The target is a DUF4168 domain-containing protein from Flavobacteriales.

Target sequence: MKNIVFILVALITLNAFAQTDDAYTKNVKKALELYKGSPSLDLIAKDAFAKVPQNKMSNPELQKALTNAKNNAYADAISRFKEHFTADEMAEIVKDLSVKKESYSGTTNNFTRQWGISQRKYITEINELYKKFQQ

Starting minibinder sequence: MIPLYQSDEIRIFKINMEELMVYLRDPETGKWDAFKIPYTDEIRAESNELLEYMDDESLEKLRELLIKAREESQ

Co-folded model of the target and the binder:
């Protein structure tokens, strides 16, 4: 009976932790959608490939690589944000951005700095894809 | 333009695949100077490395890098 209770508590704890990670990731993505201080990753890719003909843009290998680049940028950003913001702090960032509160520019400065690192890595990856897939 | 970095001292924007727009604030006068430089692989790699550290020394080296790139392009 005691071992069953410990197992159930451990399973509940693991589920809560996994749920917290999902909520963190969801909040990061929502914060980045709400944040107007930088362009979206899709816009950055469109800008880089602006002069590439549409028939070359439909290349499945390019489209897969662009999707991977976006996923890599989000993964990198989530890892960096976890080093700087607790789950509660990230949720508060989403709340502030949702109501366009300007009350915490110092925290948003660190948010902007960490996102900027991930974004510049993404831009580097996008530039390499452009060189590989252009004529 | 895509903002790459913005502070009260240095602002860097990607105009396109080949060009950056750079704004540098003169610390003595407070006035901003604006210029274009080539966005080469070298500039990208060096500026990205310096921007990851974000301390005063790295920002001064970034300023020197951007000024050197301006001089080499003109």
């Amino acid at each position: 009976m005691k071992n069953i209770v410990f197992i159930l508590v451990a399973l509940i704890t693991l589920n809560a932790f996994a749920q917290t990670d999902d909520a963190y990731t969801k909040n990061v993505k929502k914060a980045l959608e709400l944040y107007k201080g930088s362009p979206s990753l899709d816009l950055i890719a469109k800008d880089a490939f602006a002069k590439v003909p549409q028939n070359k843009m439909s290349n499945p290998e390019l489209q897969k690589a662009l999707t991977n680049a976006k996923n890599n940028a989000y993964a990198d950003a989530i890892s960096r944000f976890k080093e700087h913001f607790t789950a509660d702090e990230m949720a508060e960032i989403v709340k502030d951005l949702s109501v366009k509160k300007e009350s915490y520019s110092g925290t948003t400065n660190n948010f902007t700095r960490q996102w900027g690192i991930s974004q510049r890595k993404y831009i580097t990856e996008i530039n390499e894809l452009y060189k590989k897939f252009q004529q | 333009m895509i903002p790459l970095y913005q502070s009260d001292e240095i602002r860097i924007f990607k105009i396109n695949m080949e060009e950056l727009m750079v704004y540098l604030r003169d610390p003595e006068t407070g006035k901003w100077d604006a210029f274009k430089i080539p966005y080469t692989d070298e500039i990208r790699a060096e500026s990205n490395e310096l921007l990851e550290y974000m301390d005063d020394e790295s920002l001064e080296k970034l300023r020197e890098l951007l000024i050197k790139a301006r001089e080499e392009s003109q």

All structures and changes in binding described here are computed predictions, not laboratory measurements.

The binder is first changed by Y5K, and what follows for predicted binding is impairment. The substitution trades an aromatic ring on the first strand for a flexible, positively charged chain. Neither this variant nor the starting design can be placed reliably on the target, so contacts cannot explain the difference. The starting design remains the incumbent, the best design so far and the one on which the next variant is built.

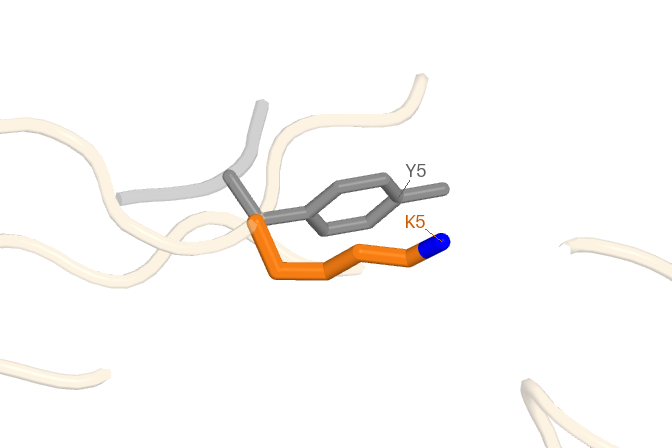
Y5K, with the old binder laid onto the new pose; close-ups show the old side chain in gray, the new one in orange and target residues in blue, though none is near enough to appear here. The close-ups each come from a single predicted structure, whose polar contacts are dashed; the text follows the consensus of the predictions, so the two can differ.

With Y5R, the predicted affinity of the binder for the target falls. Arginine, like lysine, puts a positive charge where the ring was, which suggests that position 5 either suits an aromatic residue or tolerates that charge poorly. The pose is still too uncertain to tell which.

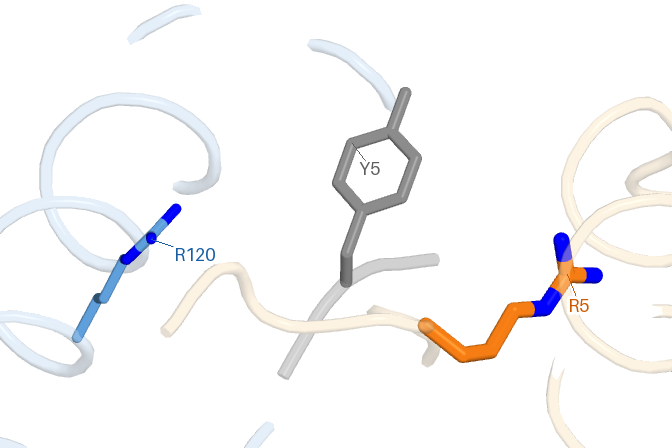
Y5R, shown with target Arg120.

I'd call M17I/L51N a predicted loser for binding the target. A flexible loop methionine becomes a branched isoleucine, and a leucine in the first helix becomes asparagine, which is polar and less inclined to form helices. Either could be responsible, and there is no dependable pose to consult.

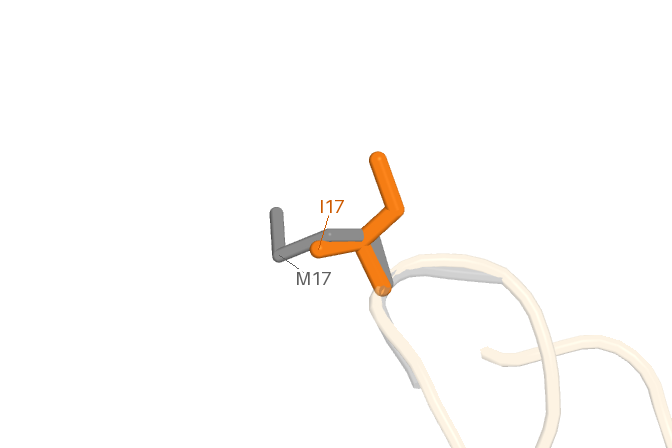
M17I, with the old binder laid onto the new pose and no target residue within drawing range.

Changing the binder by E52L impairs its modelled binding. The first helix gives up a negative charge for a hydrophobic side chain. Such a swap can pay when the new group is buried against a partner, but the binder's placement remains unresolved, as does the cause of the loss.

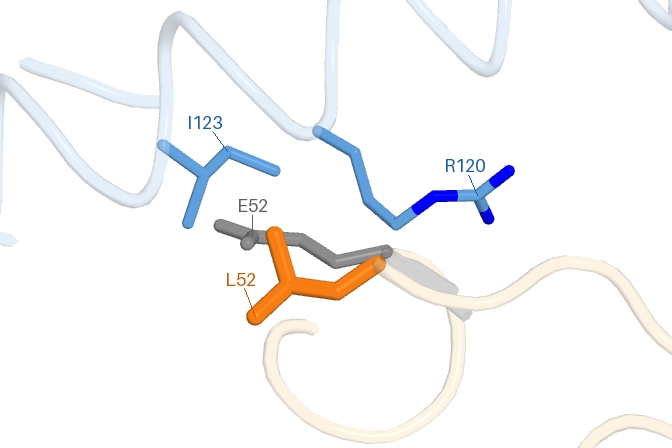
E52L with target Arg120 and Ile123, the old binder laid onto the new pose.

With M54F, computed affinity drops. Phenylalanine keeps this loop position hydrophobic while making it bulkier and more rigid. The binder again finds no well-defined position on the target, so no particular contact can be blamed, and the starting design is still the incumbent.

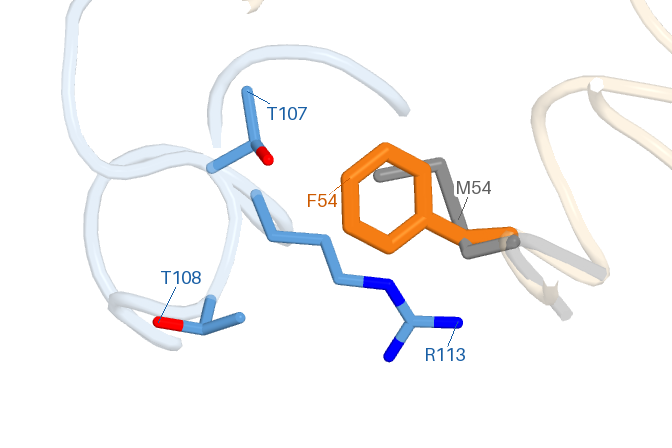
M54F, shown with target Thr107, Thr108 and Arg113.

I'd call K14M a big winner for predicted binding. The binder now adopts a credible pose, in which Met14, on its second strand, rests against target Ile123. Methionine has roughly the reach of lysine without the charged tip, so it can probably cover this hydrophobic spot without the cost of pulling a charge out of water. This variant becomes the incumbent.

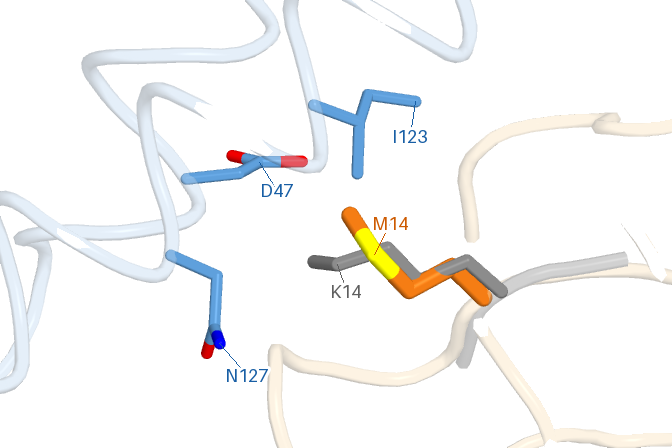
K14M, shown with target Asp47, Ile123 and Asn127.

The binder is next changed by D56P, with no net effect on predicted binding. Position 56, in the second helix, makes no lasting contact with the target as either aspartate or proline. Proline often disrupts helices, but it is commonly tolerated near their beginnings, which may apply here. The substitution is not carried forward.

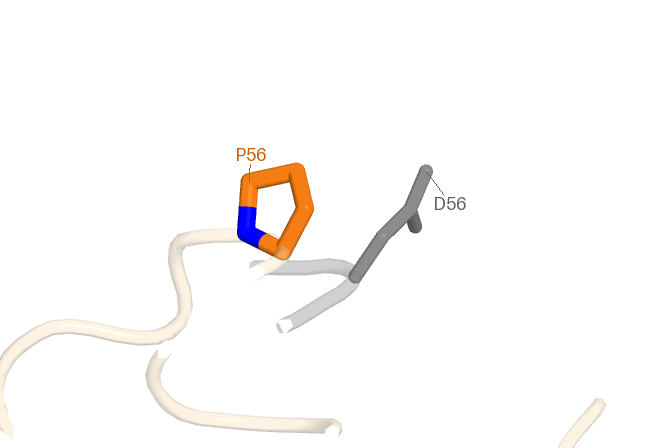
D56P, with no target residue close enough to draw.

With E19I/M54E, expected affinity falls sharply and the pose becomes uncertain. In the incumbent, Glu19 on the third strand has no persistent target partner, while Met54 just grazes target Arg113. A glutamate near that arginine looks reasonable, so the contacts offer little explanation. The harm could come from altering the strand, from a poor fit of glutamate in the loop, or from both.

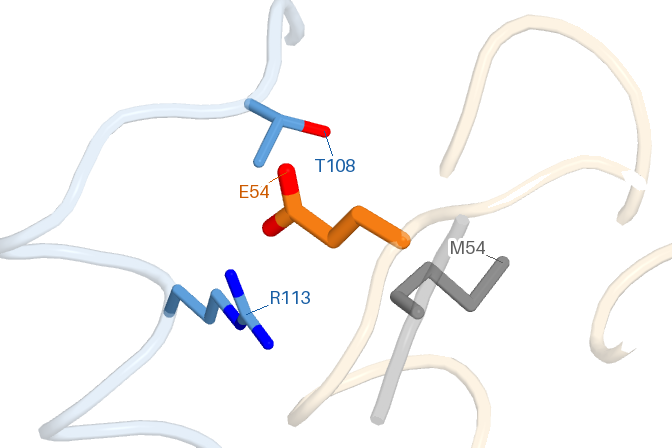
M54E with target Thr108 and Arg113, the variant laid onto the earlier design's pose.

I'd call N48E a heavy loser for modelled binding. Asn48, in the binder's first helix, forms a hydrogen bond with target Thr124, and with glutamate there the complex is no longer predicted reliably. Glutamate is longer, charged and unable to donate a hydrogen bond as an amide does. The site probably needs the size or bonding pattern of asparagine.

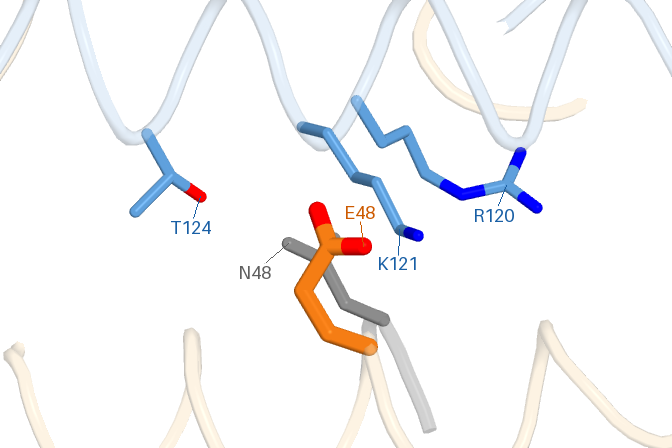
N48E, shown with target Arg120, Lys121 and Thr124.

When the binder is changed by I2V/P3E, severe impairment is predicted. On the incumbent's first strand, Ile2 lies against target Pro39 and Ile44, and Pro3 also meets target Pro39. The variant shortens one side chain and replaces the neighboring rigid ring with a charged, flexible residue, and it has no trustworthy pose. A nonpolar contact may have been disturbed, but this pair alone cannot show by which substitution.

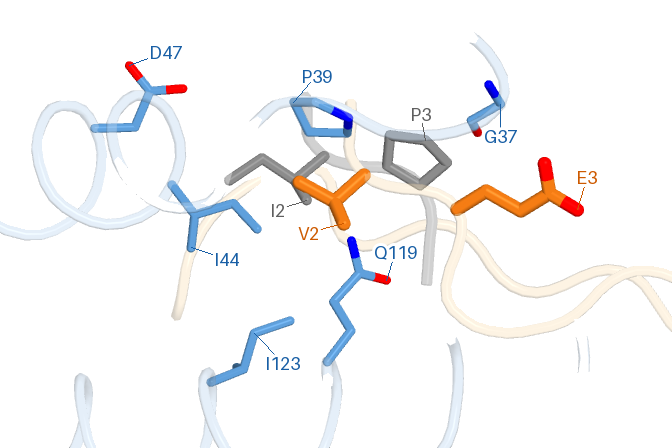
I2V/P3E, shown with target residues including Gly37, Pro39 and Ile44.

With L51M, predicted affinity declines. Methionine still leans on target Arg120 from the first helix, as leucine does, but the contact between binder Met14 and target Ile123 disappears. Leucine's branched shape may help seat the binder so that both contacts can form. A substitution can keep its own partner and still cost a contact elsewhere.

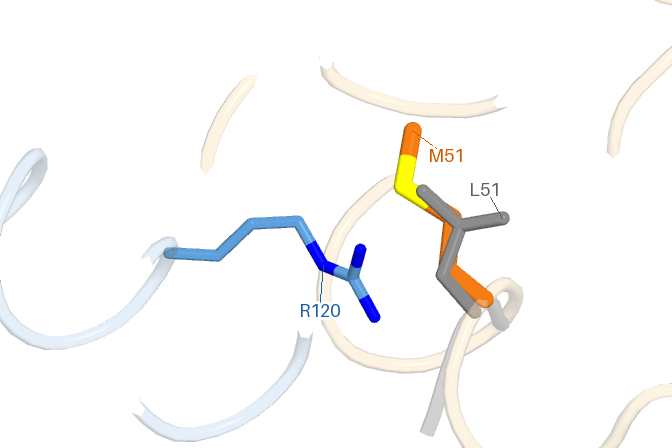
L51M, shown with target Arg120.

I'd call L51F/E52D a predicted loser by a wide margin. In the incumbent, Leu51 sits against target Arg120 and Glu52 against target Ile117, whereas the variant cannot be placed with any certainty. The phenylalanine ring may crowd its site, or the shorter aspartate may fall short of its partner and weaken the helix. The two effects cannot be separated, and the incumbent still carries only K14M.

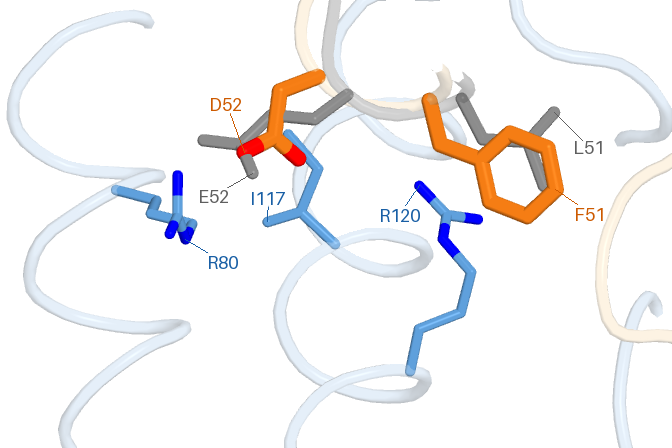
L51F/E52D, shown with target Arg80, Ile117 and Arg120.

The binder is changed by M54D/K61E, and what follows for computed binding is enhancement. Where Met54 only brushes target Arg113, Asp54 settles against it and forms a salt bridge. Binder Met17 also gains a contact with target Tyr130. Position 61, in the second helix, has no stable target contact before or after, so the salt bridge is the likelier cause, though a paired change cannot establish that. Both substitutions enter the incumbent.

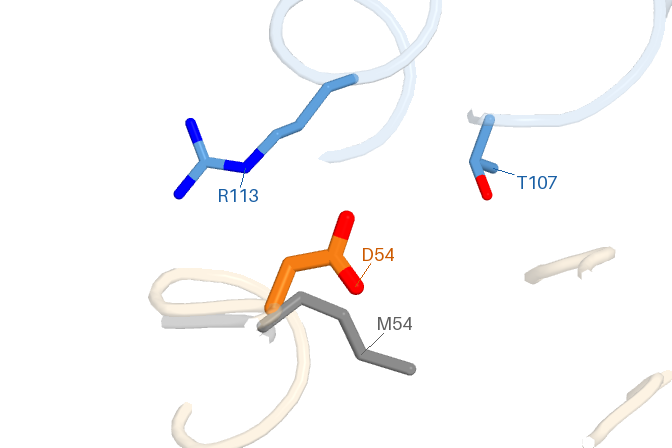
M54D, shown with target Thr107 and Arg113.

With D54M, the binder's predicted affinity falls. Methionine still contacts target Arg113 but cannot form the salt bridge. Because binder Glu61 stays in place, this reversal isolates position 54 and supports a benefit from aspartate itself, which the incumbent keeps. Negative charge may not be sufficient, given the earlier loss with glutamate here, although that variant also carried E19I.

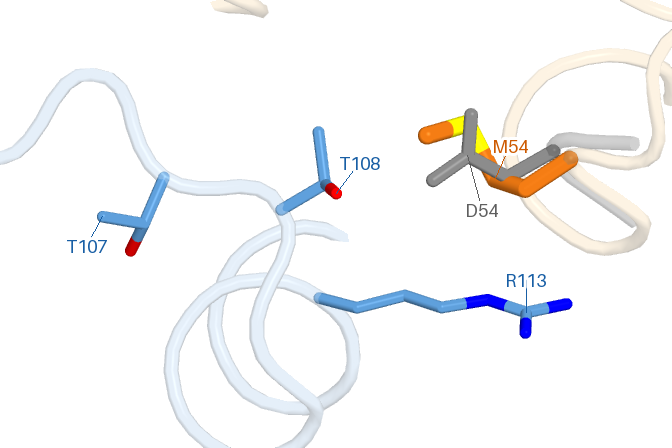
D54M, shown with target Thr107, Thr108 and Arg113.

I'd call Y5L/I15V a major loser for expected binding. Binder Tyr5 makes only glancing contact with target Arg120, as binder Ile15 does with target Asp47, yet shrinking both leaves the pose in doubt. Such light contacts hardly explain so large a loss. These strand residues may instead support the shape of the binder's sheet, an idea consistent with the earlier losses on replacing Tyr5.

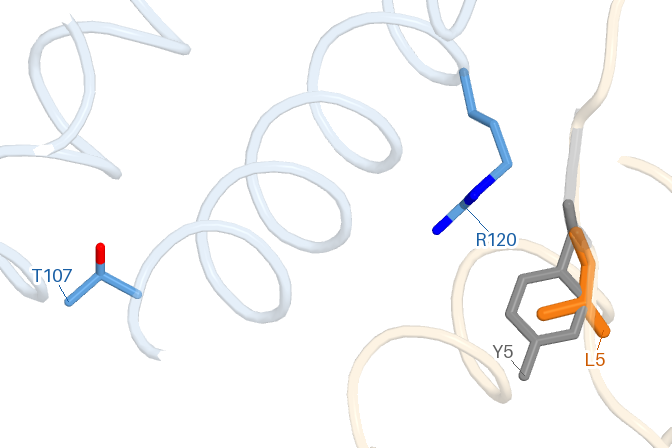
Y5L, shown with target Thr107 and Arg120.

Changing the binder by I43V has no net effect on modelled binding. Neither side chain engages the target steadily from this position in the first helix. The salt bridge between binder Glu52 and target Arg80 is lost without an evident penalty, a hint that not every salt bridge matters equally. The incumbent keeps Ile43.

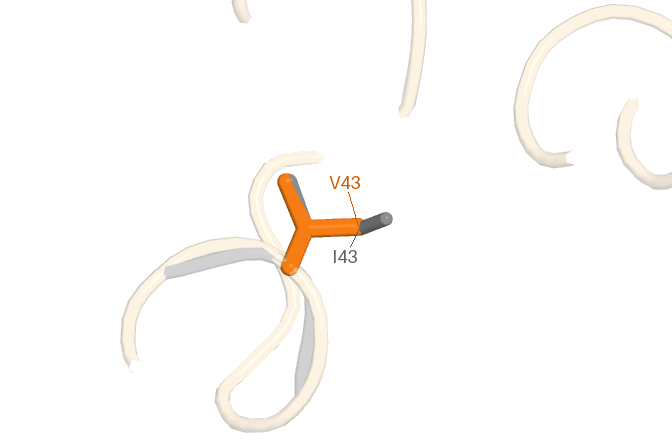
I43V, with no target residue near enough to be shown.

With I2V, predicted affinity rises. Valine keeps isoleucine's contacts with target Pro39 and Ile44, while the interface adjusts around it. Binder Leu4 now meets target Arg120, binder Asp41 gains a hydrogen bond to target Asn127, and binder Met17 exchanges target Tyr130 for Ile123. Binder Pro3 loses its contact with target Pro39.

The smaller side chain may let the binder settle into a better fit. The result also points to P3E as the likely problem in I2V/P3E, although that pair was tested without M54D/K61E. Val2 joins the incumbent.

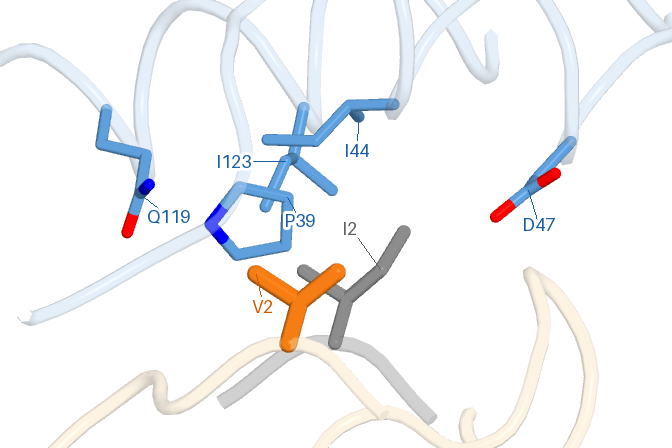
I2V, shown with target residues including Pro39, Ile44 and Ile123.

I'd call M1Y/M14V a severe loser for predicted binding. In the incumbent, Met1 only skims target Pro39, while Met14 lies against target Ile123. The variant has no reliable pose. Valine may be too short to reach that isoleucine, which would fit the earlier gain from K14M, but the bulky tyrosine at the binder's terminus could also contribute. Neither substitution is kept.

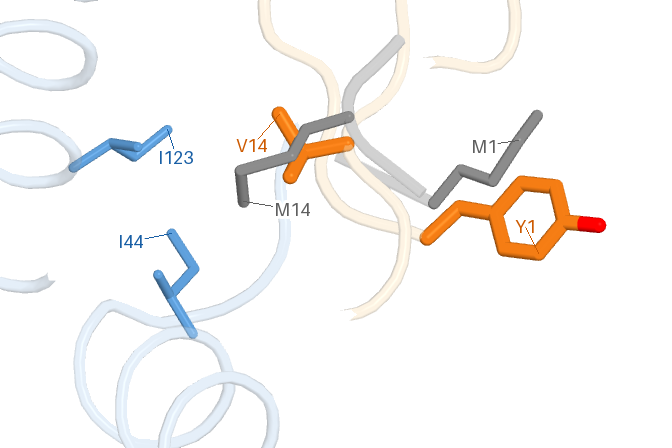
M1Y/M14V, shown with target Ile44 and Ile123.

The best design overall carries I2V/K14M/M54D/K61E. It is predicted to bind far better than the starting design, and its interface is modelled with confidence.

Final sequence: MVPLYQSDEIRIFMINMEELMVYLRDPETGKWDAFKIPYTDEIRAESNELLEYDDDESLEELRELLIKAREESQ

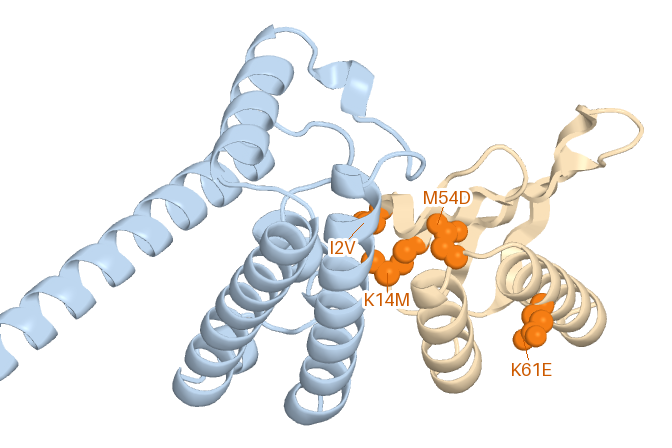
The whole final complex, with the target in pale blue, the binder in pale orange and the side chains that differ from the start as orange spheres.

The predictions favor, above all, a long, uncharged, hydrophobic side chain at binder position 14, where methionine meets target Ile123. They also favor aspartate at binder position 54, paired with target Arg113, and a compact valine at position 2, against target Pro39 and Ile44. Each of these choices is supported by a single-substitution comparison. Binder Met17 extends the interface across target Ala48, Ile123, Ile126 and Asn127, whereas binder Glu61 has no demonstrated benefit of its own.

Along the binder's first helix, the predictions favor keeping the neutral amide of Asn48 for its hydrogen bond to target Thr124, and the branched Leu51 against target Arg120. Binder Glu52 touches target Ile117, pairs with Arg80 and makes a backbone hydrogen bond with Arg113. Other contacts appear in the final model but were never tested by substitution. Binder Asp41 and Arg44 both hydrogen bond to target Asn127, and that aspartate forms a salt bridge with target Lys131 despite the nearby negative charge of target Glu128. On the binder's first strand, Leu4 makes a backbone hydrogen bond with target Arg120, and Gln6 meets target Gly106.

In the binder, the predictions argue against lysine at position 14, positive charge in place of Tyr5, glutamate at 48, methionine at 51, leucine at 52, and methionine or phenylalanine at 54. Replacing Pro3 with glutamate, shortening Met14 and enlarging Leu51 also look risky, though each was seen only alongside another substitution. Overall, they favor hydrophobic side chains sized to fit around target Pro39, Ile44 and Ile123, supported by well-placed polar partners for target Arg113 and Thr124.